# Substitutions in an antibody Fv against a bacterial nucleotidyltransferase domain protein

The starting design was an antibody Fv modelled against a bacterial polymerase beta nucleotidyltransferase domain-containing protein, where it sat across the N-terminal loop and the following helix. All structures and binding outcomes here were computed, with no measurements behind them.

Target: MPRGLNVEPRHWNIIQAILMQEVPDREVRAFGSRVKASAKPHSDLDLVVMGDVALDIATQARLNDAFAESDLPWRVDVVDWATTSEAFRELIQQHTVVLQHGR

Starting design: VH: QVQLQQSGPRLVRPSQTLSLTCAISGDSITSDGYSWSWIRQSPSRGLEWLGHTIVYYRGLDDYAVSVKSRITVNPDTSRNQFTLQLNSVTPEDTALYYCARGGWEGGAPGNAFDYWGQGTLVTVSS VL: QSALTQPASVSGSPGQSITISCTGTSSVVRGYGFVSWYQQHPDKAPKVLLYEVSKRPSGVSSRFSGSKSGNTASLTISGLQAEDQADYHCSSIDSSGDIVFGGGTKLTVL

Computed backbone of the complex, before any changes:
């Protein structure tokens, strides 16, 4: 389990499985409350898929569906770095934890 | 060379607590990216993961749903070892018990068990 | 109640290739992203052969390869040898996040 990620080990197993299946080639990072001391039991998990090329619509849909169908007890929000504003990128970069390096 | 050496009693009476110890050599229980698991094997159920401890980060534990109410896995960093305690055992807990190292990125294959103890056959009977 | 189903036994002759399947049931997380495989000789602890479906640890023969299609992962052993006679177990993660094993497959080399 990555240092800095505030989730239960069994939930990390589910997250890892979904990312490996749906976006194995992409670097994925967590940000937001789950990588800060402010995480609460019901806090969302905020993910960002890194890279300069936007996810295609089919891949985004499969990723969102996989998280929605999972037994994770909170919502998972997936952000595409390629389409995110500079202002939001700066907020994301303040605190991130790498969950998957890609390839 | 990483080695996992198991110890503990091989006969336990019903309703007692099964306790086993796994001593680690050639590695530290606090090493980044590793989990330390107990797994058992029986003819009727095959291999069953029971639970693990994650020491390097937050000292987290997780346990299989089937045994969650009866199990504790405790690290002892000063002795470089970890223990299994399984409470209220029945004859159905008779099995060959293994400790194993599991990994994530940083030193071991992800979520695979790359080093195993020698196994301890524990019989639960009166 | 295994979340992973394996054939109970398979057999092959020396030099042949064989494949052992590992199929997820409805309790396996959709699109589980990694599967590991273990070889177990009699009276020995399991030994990891593959992780993350197809990755091979250092020291494991290239005769062992892995793949996945849909809900089924496969271990293929090429150039079958007498010492390959053993039990083979797959492992993955179920929908609750538990680590789970298949029932095991006994390989007999004839």
């Amino acid at each position: 389990m990555p240092r800095g990620l505030n989730v239960e080990p069994r939930h990390w197993n589910i997250i890892q499985a979904i990312l490996m299946q749906e976006v194995p080639d992409r670097e994925v990072r967590a940000f937001g409350s789950r990588v800060k001391a402010s995480a609460k039991p019901h806090s969302d998990l905020d993910l960002v898929v890194m890279g300069d090329v936007a996810l295609d619509i089919a891949t985004q849909a499969r990723l969102n569906d996989a998280f929605a169908e999972s037994d994770l007890p909170w919502r998972v929000d997936v952000v595409d770095w390629a389409t995110t504003s500079e202002a939001f990128r700066e907020l994301i970069q303040q605190h991130t934890v790498v969950l998957q390096h890609g390839r | 060379q990483v080695q996992l050496q198991q110890s503990g009693p091989r006969l336990v009476r019903p309703s007692q607590t099964l306790s086993l110890t796994c001593a680690i050599s050639g590695d530290s229980i606090t090493s980044d990216g590793y989990s330390w698991s107990w797994i058992r094997q029986s003819p009727s159920r095959g291999l069953e993961w029971l639970g693990h401890t994650i020491v390097y980060y937050r000292g987290l534990d997780d346990y299989a749903v089937s045994v969650k109410s009866r199990i504790t896995v405790n690290p002892d960093t000063s002795r470089n070892q970890f223990t299994l305690q399984l409470n209220s055992v029945t004859p159905e807990d008779t099995a060959l018990y293994y400790c194993a190292r599991g990994g994530w990125e940083g030193g071991a294959p992800g979520n695979a068990f790359d080093y195993w103890g020698q196994g301890t056959l524990v019989t639960v009977s009166s | 109640q295994s979340a992973l189903t394996q054939p109970a036994s398979v057999s092959g002759s020396p030099g042949q290739s064989i494949t052992i399947s590992c199929t997820g049931t409805s309790s396996v997380v959709r699109g589980y992203g990694f599967v590991s495989w273990y070889q177990q000789h009699p009276d020995k602890a399991p030994k990891v052969l593959l992780y993350e479906v197809s990755k091979r640890p250092s020291g494991v023969s290239s005769r062992f390869s892995g793949s996945k299609s849909g809900n089924t992962a496969s271990l293929t052993i090429s150039g079958l040898q007498a010492e390959d006679q053993a039990d083979y177990h797959c492992s993955s993660i179920d929908s609750s996040g538990d680590i789970v094993f298949g029932g095991g497959t006994k390989l007999t080399v004839l």

Heavy and light chain residues carry the prefixes H: and L:, target residues carry none, and numbering is sequential along each chain.

On the target's loop, H:Asp32 formed a salt bridge with Arg3, while H:Tyr56 and H:Tyr57 hydrogen-bonded to the backbone. H:Trp104 lay against Met1, Pro2 and Trp12. Along the helix, H:Asp62 and L:Asp98 paired with Arg10, the CDR-L3 backbone bonded to Arg10 and Asn13, and L:Phe34 covered Gln16 and Ala17. Each round was compared with the working design, the best up to that point.

Round 1. H:Asp32→Gln lowered predicted affinity sharply and was dropped. This CDR-H1 aspartate had paired with Arg3, and a neutral amide cannot form that salt bridge. The lost charge was a likely cause, though the variant could not be placed reliably on the target.

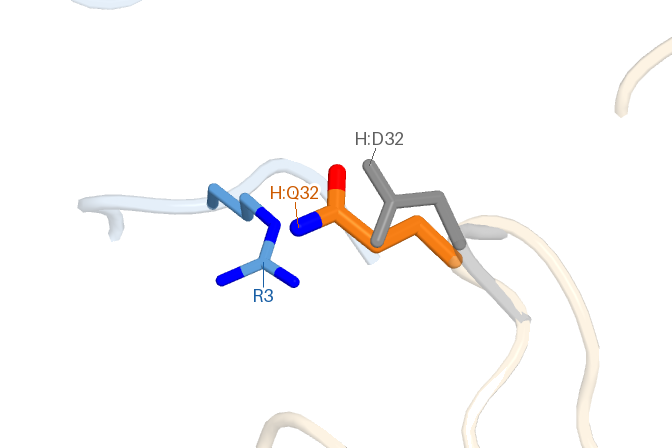
H:Asp32→Gln overlaid on the earlier pose near Arg3, with the old side chain gray, the new one orange and target residues blue. Each close-up shows one of several predicted models, with close polar atoms joined by dashes; a bond that most other predictions lack is treated as absent in the text.

Round 2. L:Gly97→Met brought a large predicted loss, so glycine stayed. Its backbone, in CDR-L3, had hydrogen-bonded to Asn13, and the variant gave no trustworthy binding pose. A side chain here may have crowded the helix or distorted the loop.

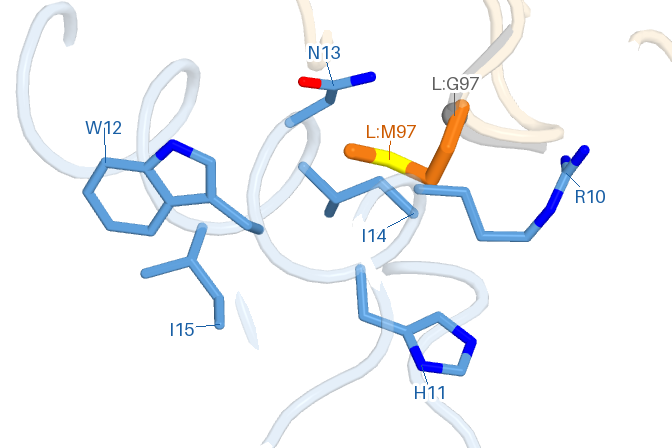
L:Gly97→Met overlaid on the earlier pose, beside target residues Arg10 through Ile15.

Round 3. With L:Ile99→Phe, predicted affinity increased, and the substitution joined the working design. Both side chains only grazed Asn13 from CDR-L3, so the contacts did not explain the gain. The ring may have helped support the loop.

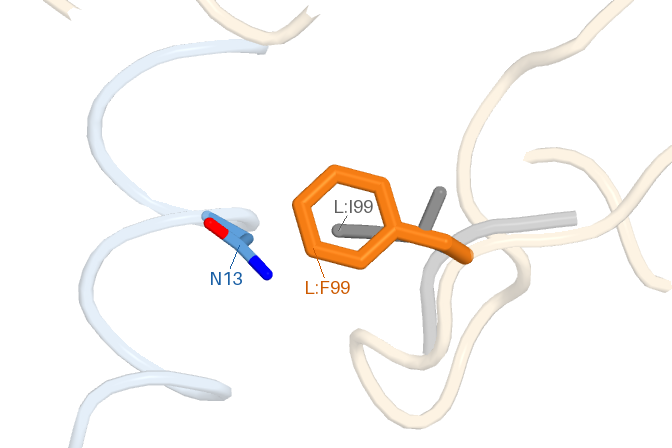
L:Ile99→Phe beside the target's Asn13.

Round 4. H:Arg58→Gly greatly reduced predicted binding and was discarded. The CDR-H2 arginine had brushed Leu5, Asn6 and Val7, whereas glycine made no lasting contact. Neighbouring H:Tyr57 lost its hydrogen bond to Asn6 and gained one to the Pro2 backbone, suggesting that arginine helped align the two loops.

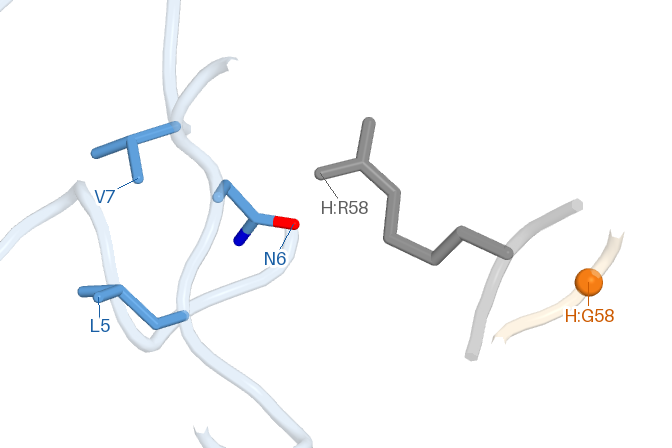
H:Arg58→Gly with target residues Leu5, Asn6 and Val7.

Round 5. H:Gly106→Pro gave a predicted gain and was carried forward. Glycine had no consistent contact with the target, while proline rested against His101. Its ring added nonpolar surface and may also have stiffened CDR-H3, lowering the cost of ordering that loop.

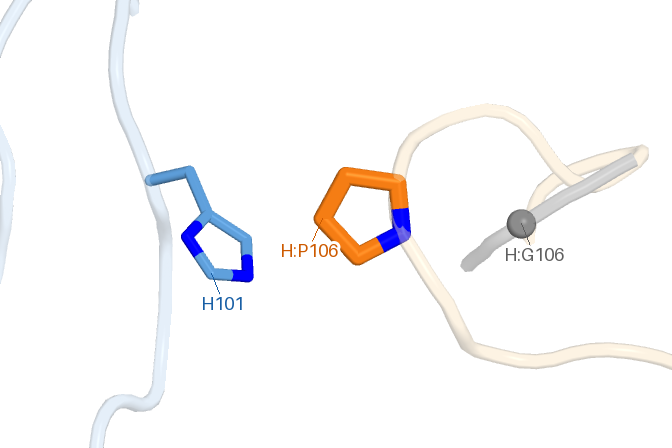
H:Gly106→Pro near His101, with the old binder overlaid on the new pose.

Round 6. For L:Gly97→Ala, predicted affinity was far lower, and glycine was retained. Where glycine had bonded to Asn13, alanine, like methionine, left the pose uncertain. That even a methyl group was so costly suggested a very tight space or a backbone shape suited to glycine.

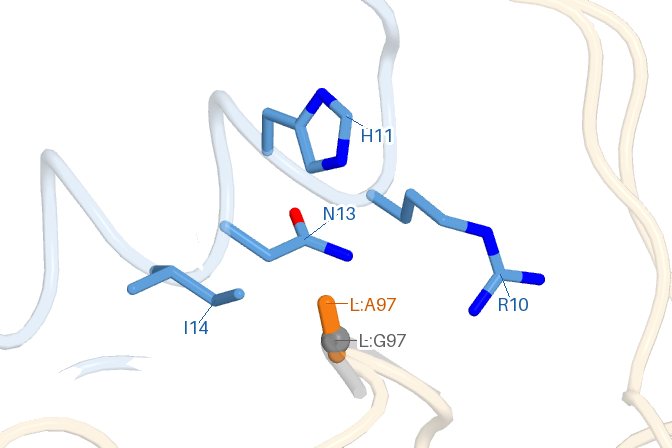
L:Gly97→Ala overlaid on the earlier pose, with Arg10, His11, Asn13 and Ile14.

Round 7. L:Ser95→Tyr left predicted binding essentially unchanged and was not adopted. The CDR-L3 serine had hydrogen-bonded to Asp71, and tyrosine leaned against that residue instead. The new packing apparently about offset the lost bond.

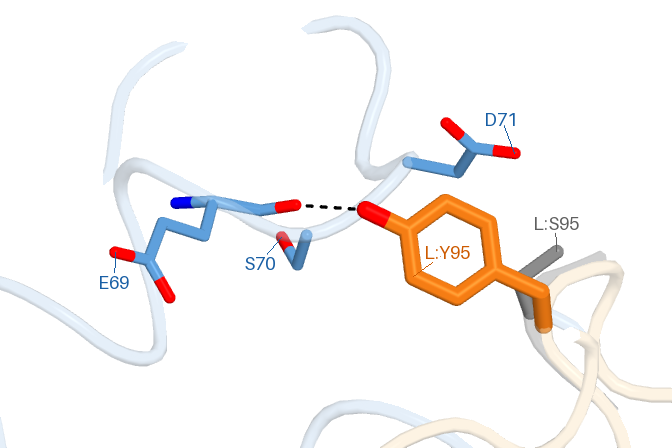
L:Ser95→Tyr with target residues Glu69, Ser70 and Asp71.

Round 8. Predicted affinity decreased with L:Asp98→Ile/L:Phe99→Trp, and neither was kept. Isoleucine still touched Arg10 but could not form the salt bridge. Tryptophan only skimmed Asn13, against which phenylalanine had by now settled. H:Tyr56 also lost its hold on Arg3, and H:Asp62 came near the like-charged Glu8. Losing the charge pair was a plausible cause, but neither substitution was tested alone.

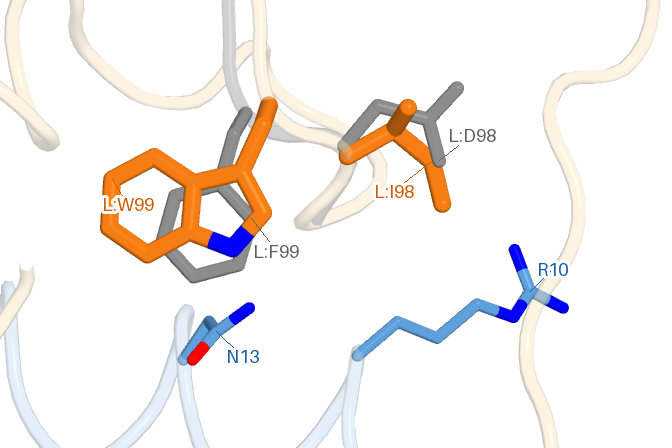
L:Asp98→Ile/L:Phe99→Trp with the target's Arg10 and Asn13.

Round 9. H:Arg58→Gln/L:Gly33→Ser produced a predicted loss and was set aside. In the working design, arginine now bonded to the Leu5 backbone, whereas glutamine scarcely reached Asn6. In CDR-L1, serine turned glycine's faint contacts into packing against Met20 and a hydrogen bond to Gln21, but L:Lys68 lost its own bond to Gln21. Either substitution could have been responsible.

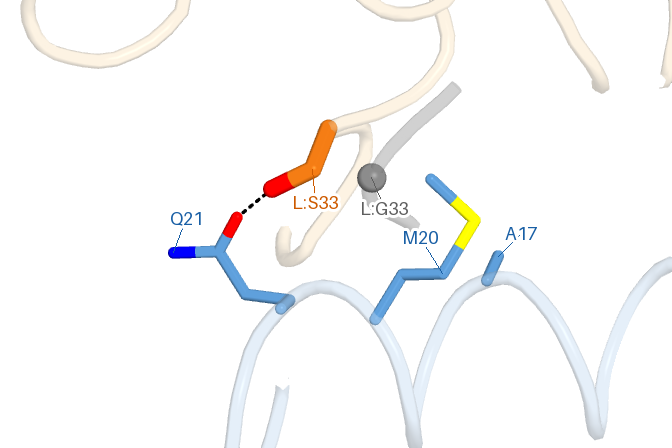
L:Gly33→Ser with target residues Ala17, Met20 and Gln21.

Round 10. With H:Asp32→Glu/L:Gly33→Asn, predicted affinity was much lower, and the working design stood. Glutamate preserved the Arg3 salt bridge and added packing. Asparagine, reaching further than glycine, lay against Met20 and bonded to its backbone and to Gln21. L:Lys68 again lost its Gln21 bond, but the contacts did not account for so large a drop.

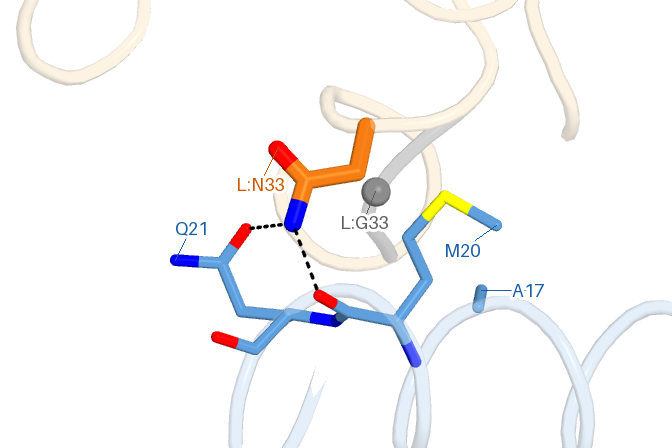
L:Gly33→Asn with target residues Ala17, Met20 and Gln21.

Round 11. L:Glu52→Arg made little difference to predicted affinity, so glutamate remained. Both residues lay against Met20 from CDR-L2. With an uncharged partner, the sign of the charge seemed to matter little.

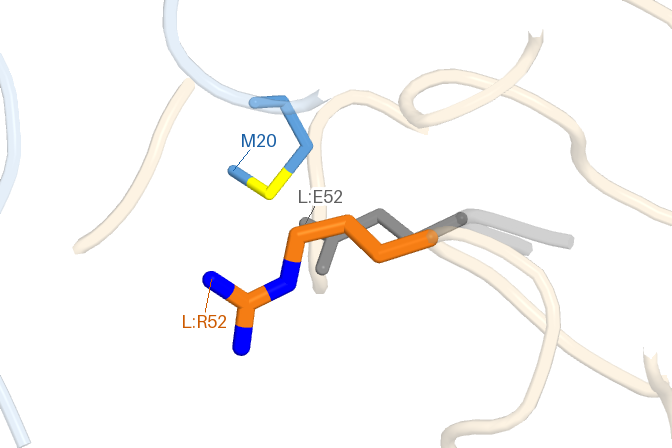
L:Glu52→Arg beside the target's Met20.

Round 12. H:Arg58→Asp caused a large predicted loss and was rejected. Aspartate gave up the bond to the Leu5 backbone and found no stable replacement. H:Tyr57 lost its Asn6 bond, H:Trp104 left Pro2, and H:Lys68 approached the like-charged Arg10. As with glycine, the likely problem was the absence of arginine's long reach and hydrogen-bond donors.

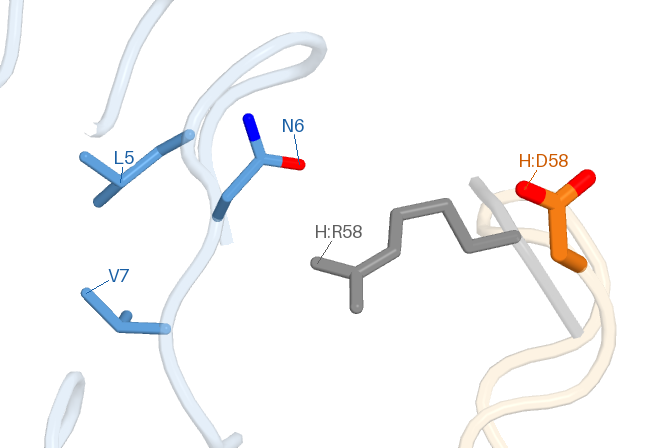
H:Arg58→Asp with target residues Leu5, Asn6 and Val7.

Round 13. Predicted binding was reduced by H:Asp61→Asn, which was not retained. This CDR-H2 aspartate had no persistent target contact, and asparagine only brushed Pro9. Packing was lost elsewhere, between H:Trp104 and Pro2 and between L:Glu52 and Met20, so the effect may have been indirect.

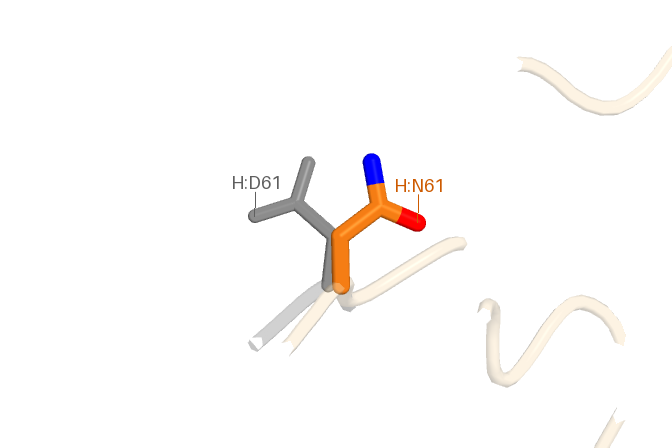
H:Asp61→Asn, with no target residue close enough to be drawn.

Round 14. H:Gly110→Asn/L:Val29→Pro improved predicted binding, and both entered the working design. Asparagine gave CDR-H3 a hydrogen bond to Gln16 that glycine had lacked. Neither valine nor proline in CDR-L1 steadily engaged the target. H:Trp104 gained backbone hydrogen bonds with Met1 and Trp12 and packing against Pro9, while some packing on Pro2, Arg3 and Met20 was lost. The Gln16 bond offered one explanation, but proline could also have helped by shaping its loop.

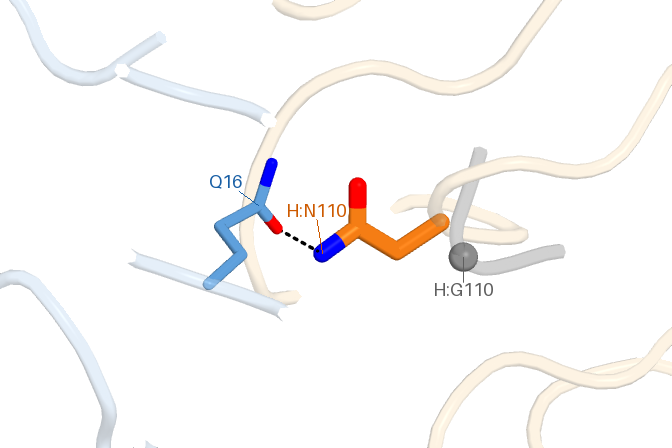
H:Gly110→Asn beside the target's Gln16.

Round 15. L:Ser96→Tyr decreased predicted affinity, and serine stayed. The backbone bond from this CDR-L3 position to Arg10 survived, but H:Lys68 moved near Arg10 and H:Arg58 lost its bond to Leu5. The bulky ring may have nudged the whole interface.

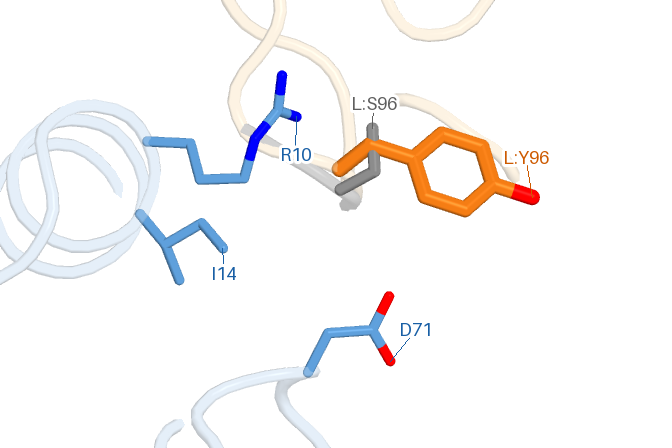
L:Ser96→Tyr with target residues Arg10, Ile14 and Asp71.

Round 16. L:Phe34→Tyr/L:Phe99→Ile led to a steep predicted loss and was dropped. In CDR-L1, tyrosine still covered Gln16 and Ala17 and added a bond to Gln16, but no longer packed against Met20. Isoleucine kept only a glancing contact with Asn13, to which H:Trp104 also lost a bond. H:Arg58 traded its bonds to the Leu5 and Val7 backbone for one to Asn6. New CDR-L1 backbone bonds to Gln21 apparently did not compensate, and the effects of the two substitutions could not be separated.

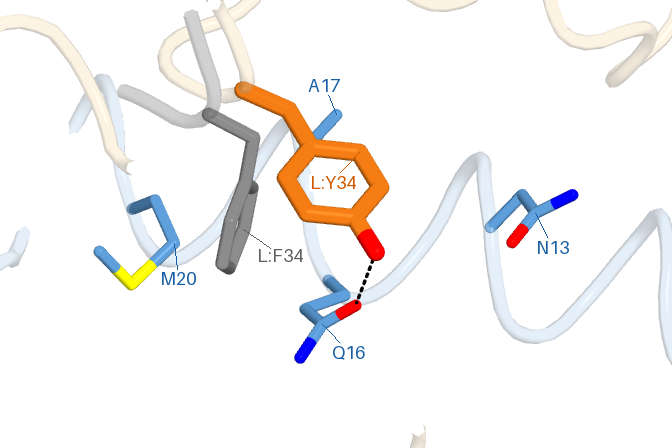
L:Phe34→Tyr with target residues Asn13, Gln16, Ala17 and Met20.

The best design overall combined H:Gly106→Pro/H:Gly110→Asn/L:Val29→Pro/L:Ile99→Phe. Its predicted affinity was far higher than that of the start, and its interface was modelled with confidence.

Final design: VH: QVQLQQSGPRLVRPSQTLSLTCAISGDSITSDGYSWSWIRQSPSRGLEWLGHTIVYYRGLDDYAVSVKSRITVNPDTSRNQFTLQLNSVTPEDTALYYCARGGWEPGAPNNAFDYWGQGTLVTVSS VL: QSALTQPASVSGSPGQSITISCTGTSSVPRGYGFVSWYQQHPDKAPKVLLYEVSKRPSGVSSRFSGSKSGNTASLTISGLQAEDQADYHCSSIDSSGDFVFGGGTKLTVL

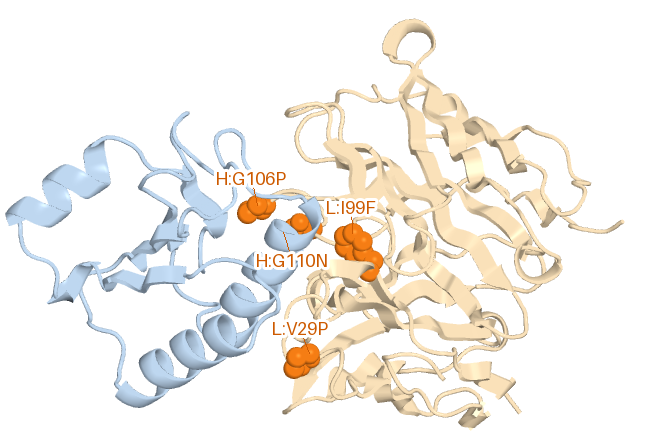
The final complex, with the target pale blue, the binder pale orange and side chains that differ from the start as orange spheres.

For this target, the predictions favored acidic side chains facing its arginines: H:Asp32 at Arg3, and H:Asp62 and L:Asp98 at Arg10. The N-terminal backbone was held by H:Tyr56, H:Tyr57 and the long donor side chain of H:Arg58, with H:Trp104 spanning Met1, Pro9 and Trp12. The roles of H:Asp62 and those three aromatics rested on modelled contacts alone, since none was substituted.

Around the helix, the predictions favored glycine at L:97 and phenylalanine at L:99 beside Asn13, a small serine at L:96, and proline at H:106 against Trp12 and His101. Paired substitutions gave less direct support for an amide at H:110 facing Gln16, proline at L:29 and phenylalanine at L:34.

They disfavored neutralizing H:Asp32 or H:Asp61, replacing H:Arg58, and adding bulk at L:96 or L:97. Both pairs that enlarged L:Gly33 also lowered predicted affinity despite new contacts, whereas L:52 and L:95 tolerated the substitutions tried without any predicted gain.